Target, an ASCH domain-containing protein from Uabimicrobium amorphum: MENPMSELKGKNLEYWQHYCREKNVAEDTYVEAGMAGNSEITDGLLHLYLQGKKTAGSGLVQDYKQSGDPLPKIGNHWIILDAQQNPRCIVKTIAVEFHLFKDIPLRIAIAEGEGDSSLEYWRKGHRIFFSAFLADLGIDDLDEAEIVTEFFELVWK

Starting design, an 84-residue minibinder: MNPGLEALLKLMNKKEREEFFKQFPPGSKKPEPFGKPLKMDRYRNAKRVYKRIKMFREKNKDKPDDPEVMKKFRDLVMLYYAAL

Predicted structure:
């Protein structure tokens, strides 16, 4: 049984179809709709995407593996929703990189554009966030955990 | 109602739903298992936690009253709800 949140419908589907027609993008291209964060913080993250300050996002590879989700691929699209679940922009994945958490380079912290864009800020924030998932994912040592980073191009507002 | 919350409630039996709303009455504050601030939380993680909840429920369907199963389910529910 499919997760209802993973299926495009209603205003998200209309938003996607409008974009596809205007930009000559195949409608069956892989797309997800979702907020950049939870309901409390997502508008702040969305703003960073809309300003072009945030052009990347990172996740745990084990999260994809254990959920059965495909890893990010170039050409995937993401409709970024605001806190009221309204579609606000579309980003396209243009590059995918894999690093151990301990080896994340400064350029990824800069591309993620959060806080002061420092590596220290990136590591502190992501350590706090990912630590909530470590037990669920069976990860013993976050520093040795594999991170997948998607790089995005803003393609629609 | 948040579609993610609707999806979660559908995975629960009546007793589990009653316990959930007792802990999180309508209008109450969401759990904060990530500490503060939650600025790094991502919706895509919530979707994958949901899938793991489904997998966990199916794997343990023959052990509904096992205390460890019940605790793990509550922990996953907390993680998922906080990510919505």
């Amino acid at each position: 049984m499919e997760n209802p949140m993973s299926e495009l419908k209603g205003k998200n589907l209309e938003y996607w179809q409008h974009y596809c027609r205007e930009k000559n993008v195949a409608e069956d291209t892989y797309v997800e709709a979702g907020m950049a964060g939870n309901s409390e913080i997502t508008d702040g993250l969305l703003h960073l995407y809309l300003q072009g300050k945030k052009t990347a996002g990172s996740g745990l590879v084990q999260d994809y593996k254990q959920s059965g989700d495909p890893l990010p691929k170039i050409g995937n699209h993401w409709i970024i929703l605001d806190a009221q679940q309204n579609p606000r922009c579309i980003v396209k994945t243009i590059a995918v990189e894999f690093h151990l958490f301990k080896d994340i380079p400064l350029r990824i912290a800069i591309a993620e554009g959060e806080g002061d864009s420092s590596l220290e800020y990136w590591r502190k924030g992501h350590r706090i966030f990912f630590s909530a998932f470590l037990a669920d994912l069976g990860i013993d040592d976050l520093d040795e955990a594999e991170i997948v980073t998607e790089f995005f191009e803003l393609v629609w507002k | 109602m948040n579609p993610g919350l609707e999806a979660l409630l559908k995975l629960m039996n009546k007793k589990e739903r009653e316990e959930f709303f007792k802990q999180f009455p309508p209008g109450s504050k969401k759990p904060e298992p990530f500490g503060k601030p939650l600025k790094m939380d991502r919706y895509r993680n919530a979707k994958r936690v949901y899938k793991r909840i489904k997998m966990f429920r199916e794997k343990n369907k023959d052990k509904p009253d096992d205390p460890e199963v019940m605790k793990k389910f509550r922990d996953l529910v907390m993680l998922y709800y906080a990510a919505l």

The site combined acidic target residues (E32, D63, D69, D136, E150), a hydrophobic helical face around F129 and F133, and a loop running through A36 and N38. The binder met it mainly with helix 3, the preceding loop and helix 4. All structures and outcomes described here were predicted, not measured.

In round 1, the substitution A83L was predicted to reinforce the interaction. The alanine, in helix 4, had only grazed target N38, whereas leucine lay against target F129 and F133, probably burying more of that aromatic surface. This design became the parent, the best so far and the basis for further substitutions.

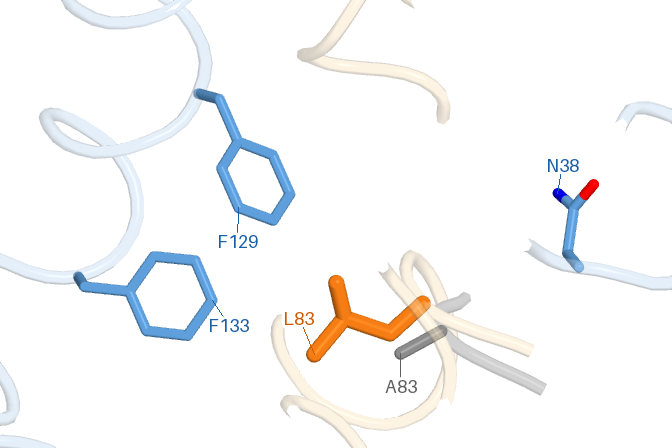
A83L with target N38, F129 and F133, showing the old side chain in gray, the new one in orange and target residues in blue. In every panel, a dashed line is a polar contact in that particular model; the discussion ignores those that don't recur across predictions.

With D41E+A82Q in round 2, the binder was expected to hold the target more tightly. Loop residue D41 had made little contact, but the longer glutamate reached target A36, hydrogen-bonded to Y49 and formed a salt bridge with K54. Binder Y43 also gained a backbone hydrogen bond with target A36. Position 82 in helix 4 made no lasting contact before or after. The contacts pointed to E41, though neither substitution was tested alone. Both were carried into the new parent.

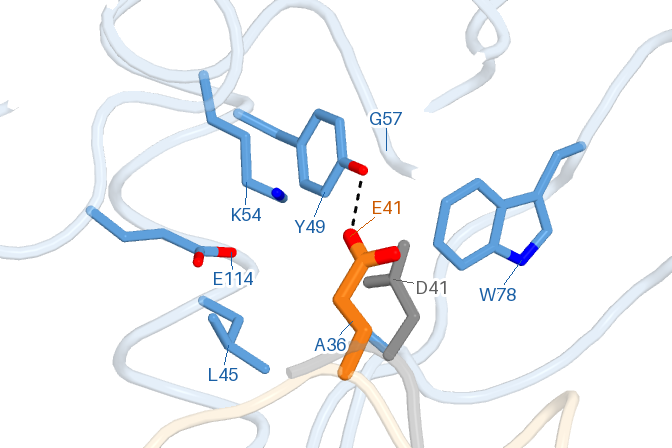
D41E among target residues including A36, Y49 and K54.

R44K, in round 3, left predicted affinity greatly diminished versus the parent. This helix 3 arginine had bridged target E32 and E150 while resting on W78. Lysine kept E150 and W78 but lost E32, and binder L84 lost its hydrogen bond to target N38. Lysine's compact amine spans separate carboxylates less readily than a guanidinium, although that need not have caused the drop.

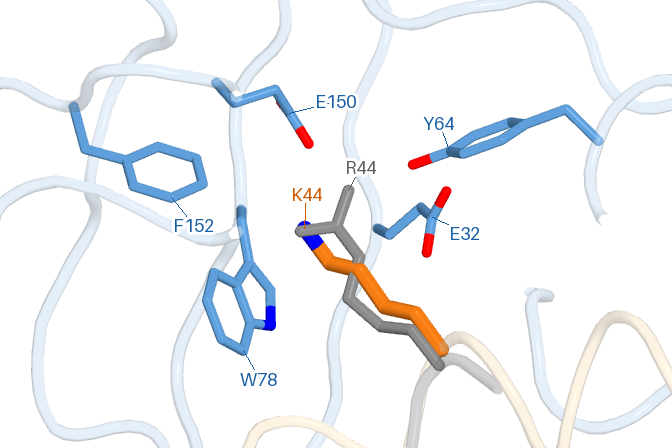
R44K with target E32, Y64, W78, E150 and F152.

Round 4, R42T+R44K, strongly destabilized the modelled complex. Loop residue R42 had lain along target G37, N38, I41 and F129. Threonine kept the backbone bond to target A36 and added hydrogen bonds to the G37 and N38 backbone, but no longer reached I41. K44 retained only target E150. Since R44K alone had fared as badly, the threonine's share was unclear.

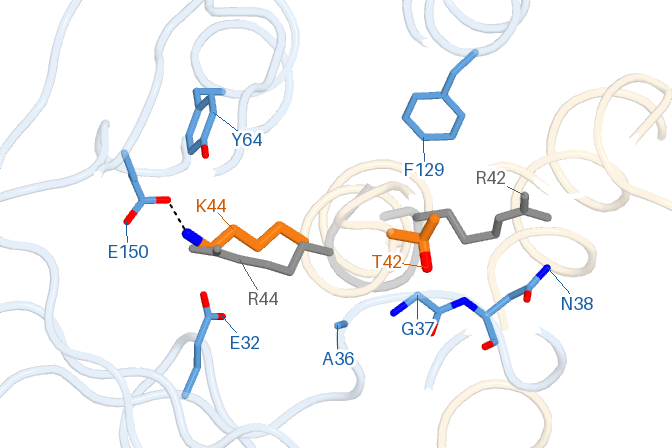
R42T+R44K near target E32, A36, G37, N38, F129 and E150.

Carrying P33E+R42T in round 5, the design was predicted to bind more weakly than the parent. Loop position 33 had no stable target contact with either residue. T42 touched target F129 and bonded to the N38 backbone, but binder positions 42 and 43 both lost their backbone bonds to target A36. Either substitution could have loosened the loop.

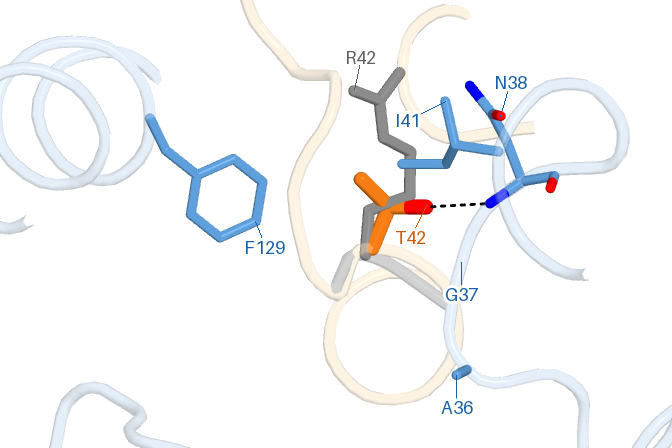
R42T beside target A36, G37, N38, I41 and F129.

In round 6, K61P left the computed interaction essentially undisturbed. Neither lysine nor proline engaged the target from this loop, which apparently accommodated the more rigid backbone. The parent was kept.

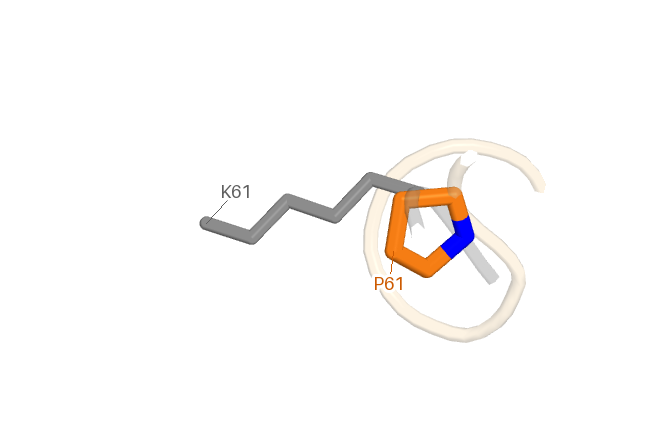
K61P, with no target residue near enough to draw.

With M40L+R44K in round 7, predicted affinity was about that of the parent. In the loop, leucine covered target G125, H126 and F129 as methionine had. K44 again lost target E32, while binder L76 gained contact with target D136. Set against R44K alone, M40L appeared to compensate, though its own contacts did not explain how. The pair was not adopted.

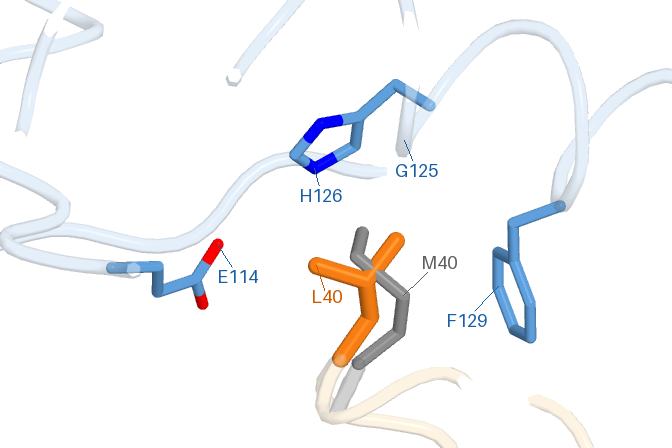
M40L with target E114, G125, H126 and F129.

N45P, in round 8, was predicted to destabilize the complex severely. The asparagine had hydrogen-bonded to target D63 and sat against F129 and F133. The variant could not be placed reliably on the target. Proline lacks both the side-chain amide and a backbone NH, and may have distorted the early part of helix 3.

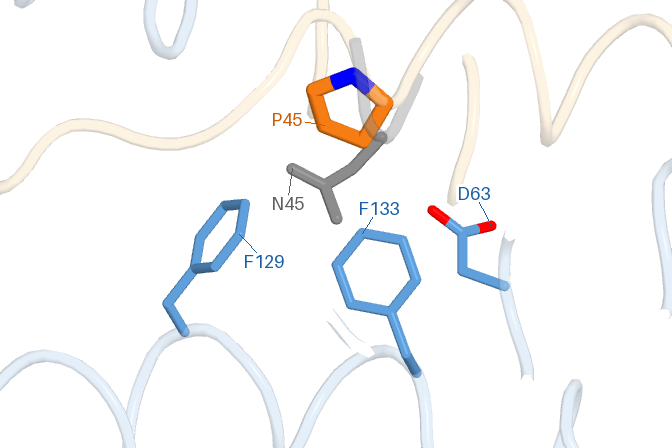
N45P with target D63, F129 and F133.

The round 9 design, carrying M40L+R42T, was computed to be a weaker binder than the parent. L40 preserved the methionine's contacts, but T42 gave up packing against target G37 and I41. As in the other R42T designs, binder Y43 lost its backbone bond to target A36. That recurrence cast suspicion on the threonine without isolating it.

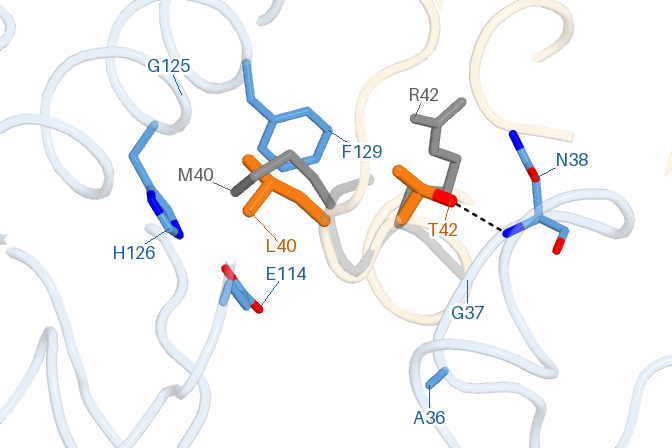
M40L+R42T near target A36, G37, N38, G125, H126 and F129.

In round 10, R42N+R52M badly undermined the predicted interaction, and no dependable bound structure emerged. In the parent, R52 on helix 3 had formed salt bridges with target D63 and D136 and leaned on Q66 and S67. Methionine could not supply that charge, and asparagine lacked the reach of R42 along the target loop. The effects could not be separated.

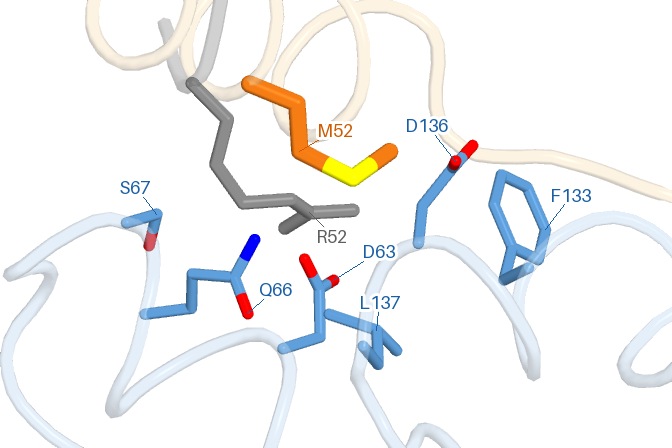
R52M among target residues including D63, Q66, S67 and D136.

After K39R+R48H in round 11, expected affinity fell far below the parent's. Loop residue K39 had only brushed the target, whereas R48 in helix 3 had paired with target D63 and D69 and lain against Y64 and S67. The variant's placement was uncertain. A shorter, mostly neutral histidine would plausibly serve those acids poorly, but K39R could not be ruled out.

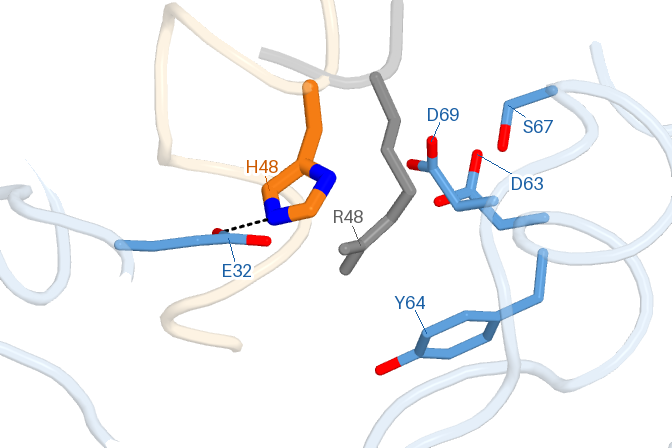
R48H with target E32, D63, Y64, S67 and D69.

Round 12, R44K+N45V, left the modelled complex about as stable as the parent's. Valine kept the asparagine's packing against target F129 and F133 but lost its hydrogen bond to D63. K44 touched target W78 and formed no salt bridge, so lost bridges alone could not explain round 3. A nonpolar side chain beside the phenylalanines may have offset the cost of the lysine. The parent stayed as it was.

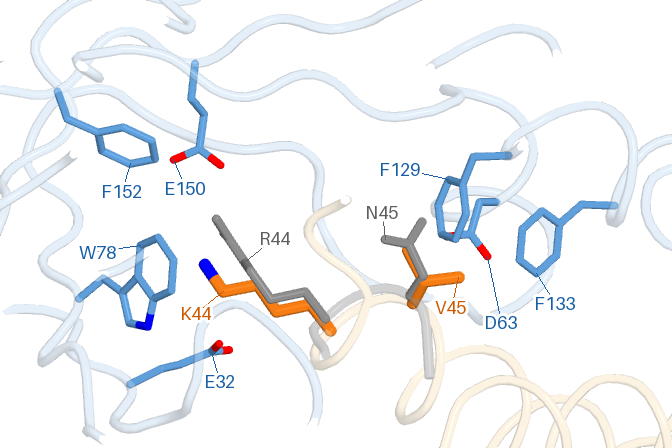
R44K+N45V near target E32, D63, W78, F129, F133 and E150.

With F34I+R42I in round 13, the binder was predicted to be weaker than the parent. Both loop positions kept most of their contacts, but I34 lost target I128 and I42 lost target N38. Binder E41 also stopped packing against target Y49 and K54. The shorter, branched side chains may have shifted the loop, though neither could be singled out.

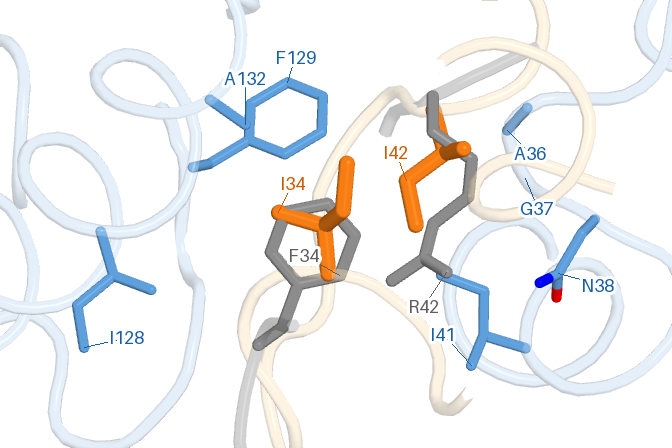
F34I+R42I near target A36, N38, I41, I128, F129 and A132.

D65N, in round 14, made no appreciable difference to the computed interaction. This loop position had no persistent target contact with or without its charge. Binder L76 picked up target D136 to no evident benefit, and the substitution was not kept.

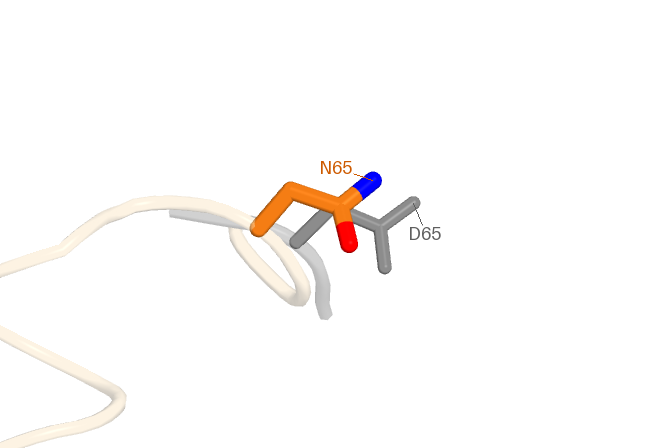
D65N, with no target residue within drawing range.

With R42K in round 15, the binder was expected to hold the target far more loosely, and no reliable binding mode was found. Lysine preserved the charge, so charge alone seemed insufficient. Arginine's length and flat guanidinium probably suited the surface formed by target G37, N38, I41 and F129, consistent with the setbacks in designs carrying threonine, asparagine or isoleucine there.

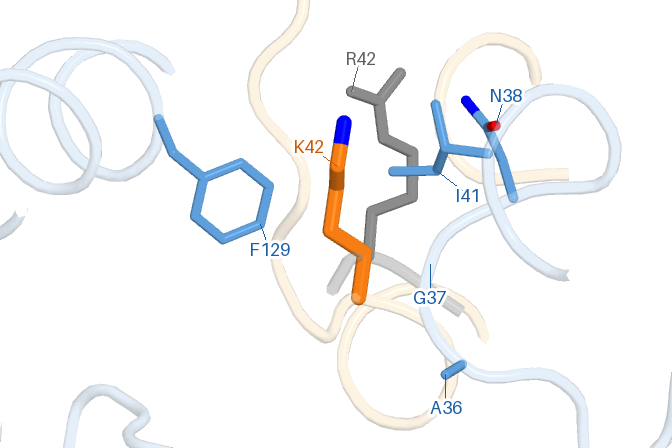
R42K beside target A36, G37, N38, I41 and F129.

K51H, in round 16, sharply reduced predicted affinity. The helix 3 lysine had formed a salt bridge with target D69 and a hydrogen bond to the S67 backbone. Histidine still touched both, but exchanged those bonds for a hydrogen bond to D69. Binder E41 also lost its bond to target Y49 and its packing against Y49 and K54. The missing charge, that more distant change or both may have been responsible.

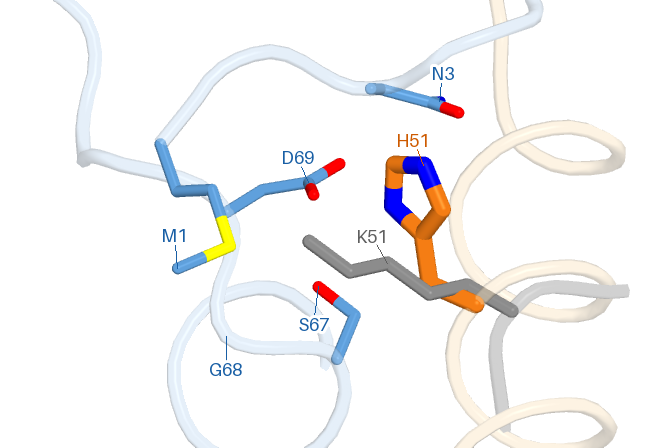
K51H with target M1, N3, S67, G68 and D69.

In round 17, R48W greatly destabilized the predicted complex, leaving no trustworthy bound arrangement. Tryptophan could not replace the arginine's salt bridges to target D63 and D69, and its rigid ring may have crowded Y64 and S67. Together with round 11, this suggested a need for a long, positive side chain here.

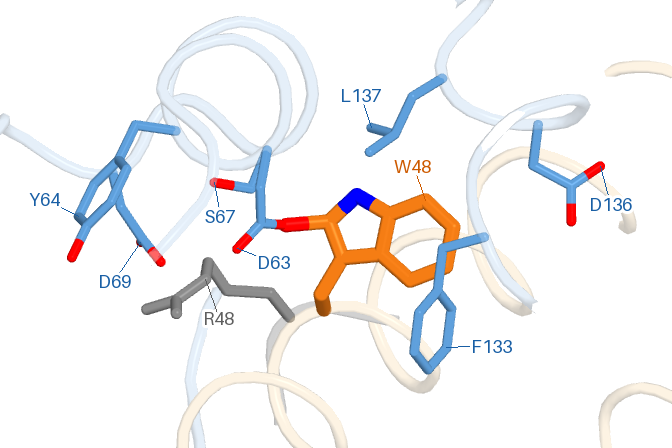
R48W among target residues including D63, Y64, S67 and D69.

The best design overall was the round 2 parent, D41E+A82Q+A83L, predicted to bind far better than the start and with a confidently modelled interface: MNPGLEALLKLMNKKEREEFFKQFPPGSKKPEPFGKPLKMERYRNAKRVYKRIKMFREKNKDKPDDPEVMKKFRDLVMLYYQLL

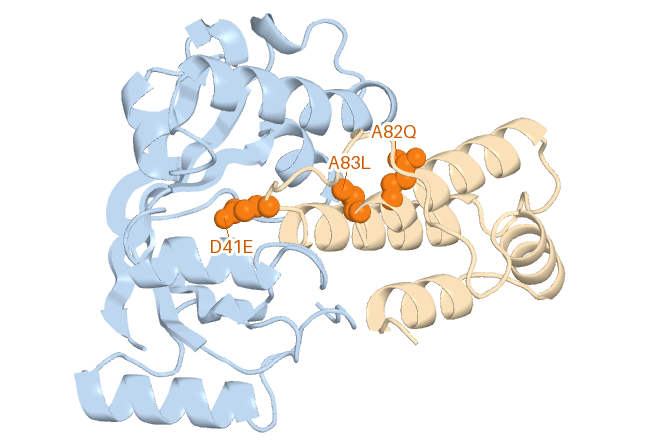
The final complex, with the target in pale blue, the binder in pale orange and the side chains changed from the start as orange spheres.

The predictions favored a positively charged helix 3, with binder R48, K51 and R52 facing target D63, D69 and D136, and binder R44 between target E32 and E150. They also favored nonpolar cover for the face around target F129 and F133, with leucine over alanine at binder position 83, alongside F34, M40, V49 and L79. In the binder loop, the preferred arrangement had glutamate at 41 reaching target Y49 and K54, and specifically arginine at 42 along the target loop.

The predictions argued against replacing binder R42, putting proline at 45, or putting ring side chains in place of the charges at 48 and 51. Lysine at 44 was tolerated only alongside M40L or N45V, with no net gain. Substitutions at binder positions 61 and 65, away from the target, offered no predicted advantage.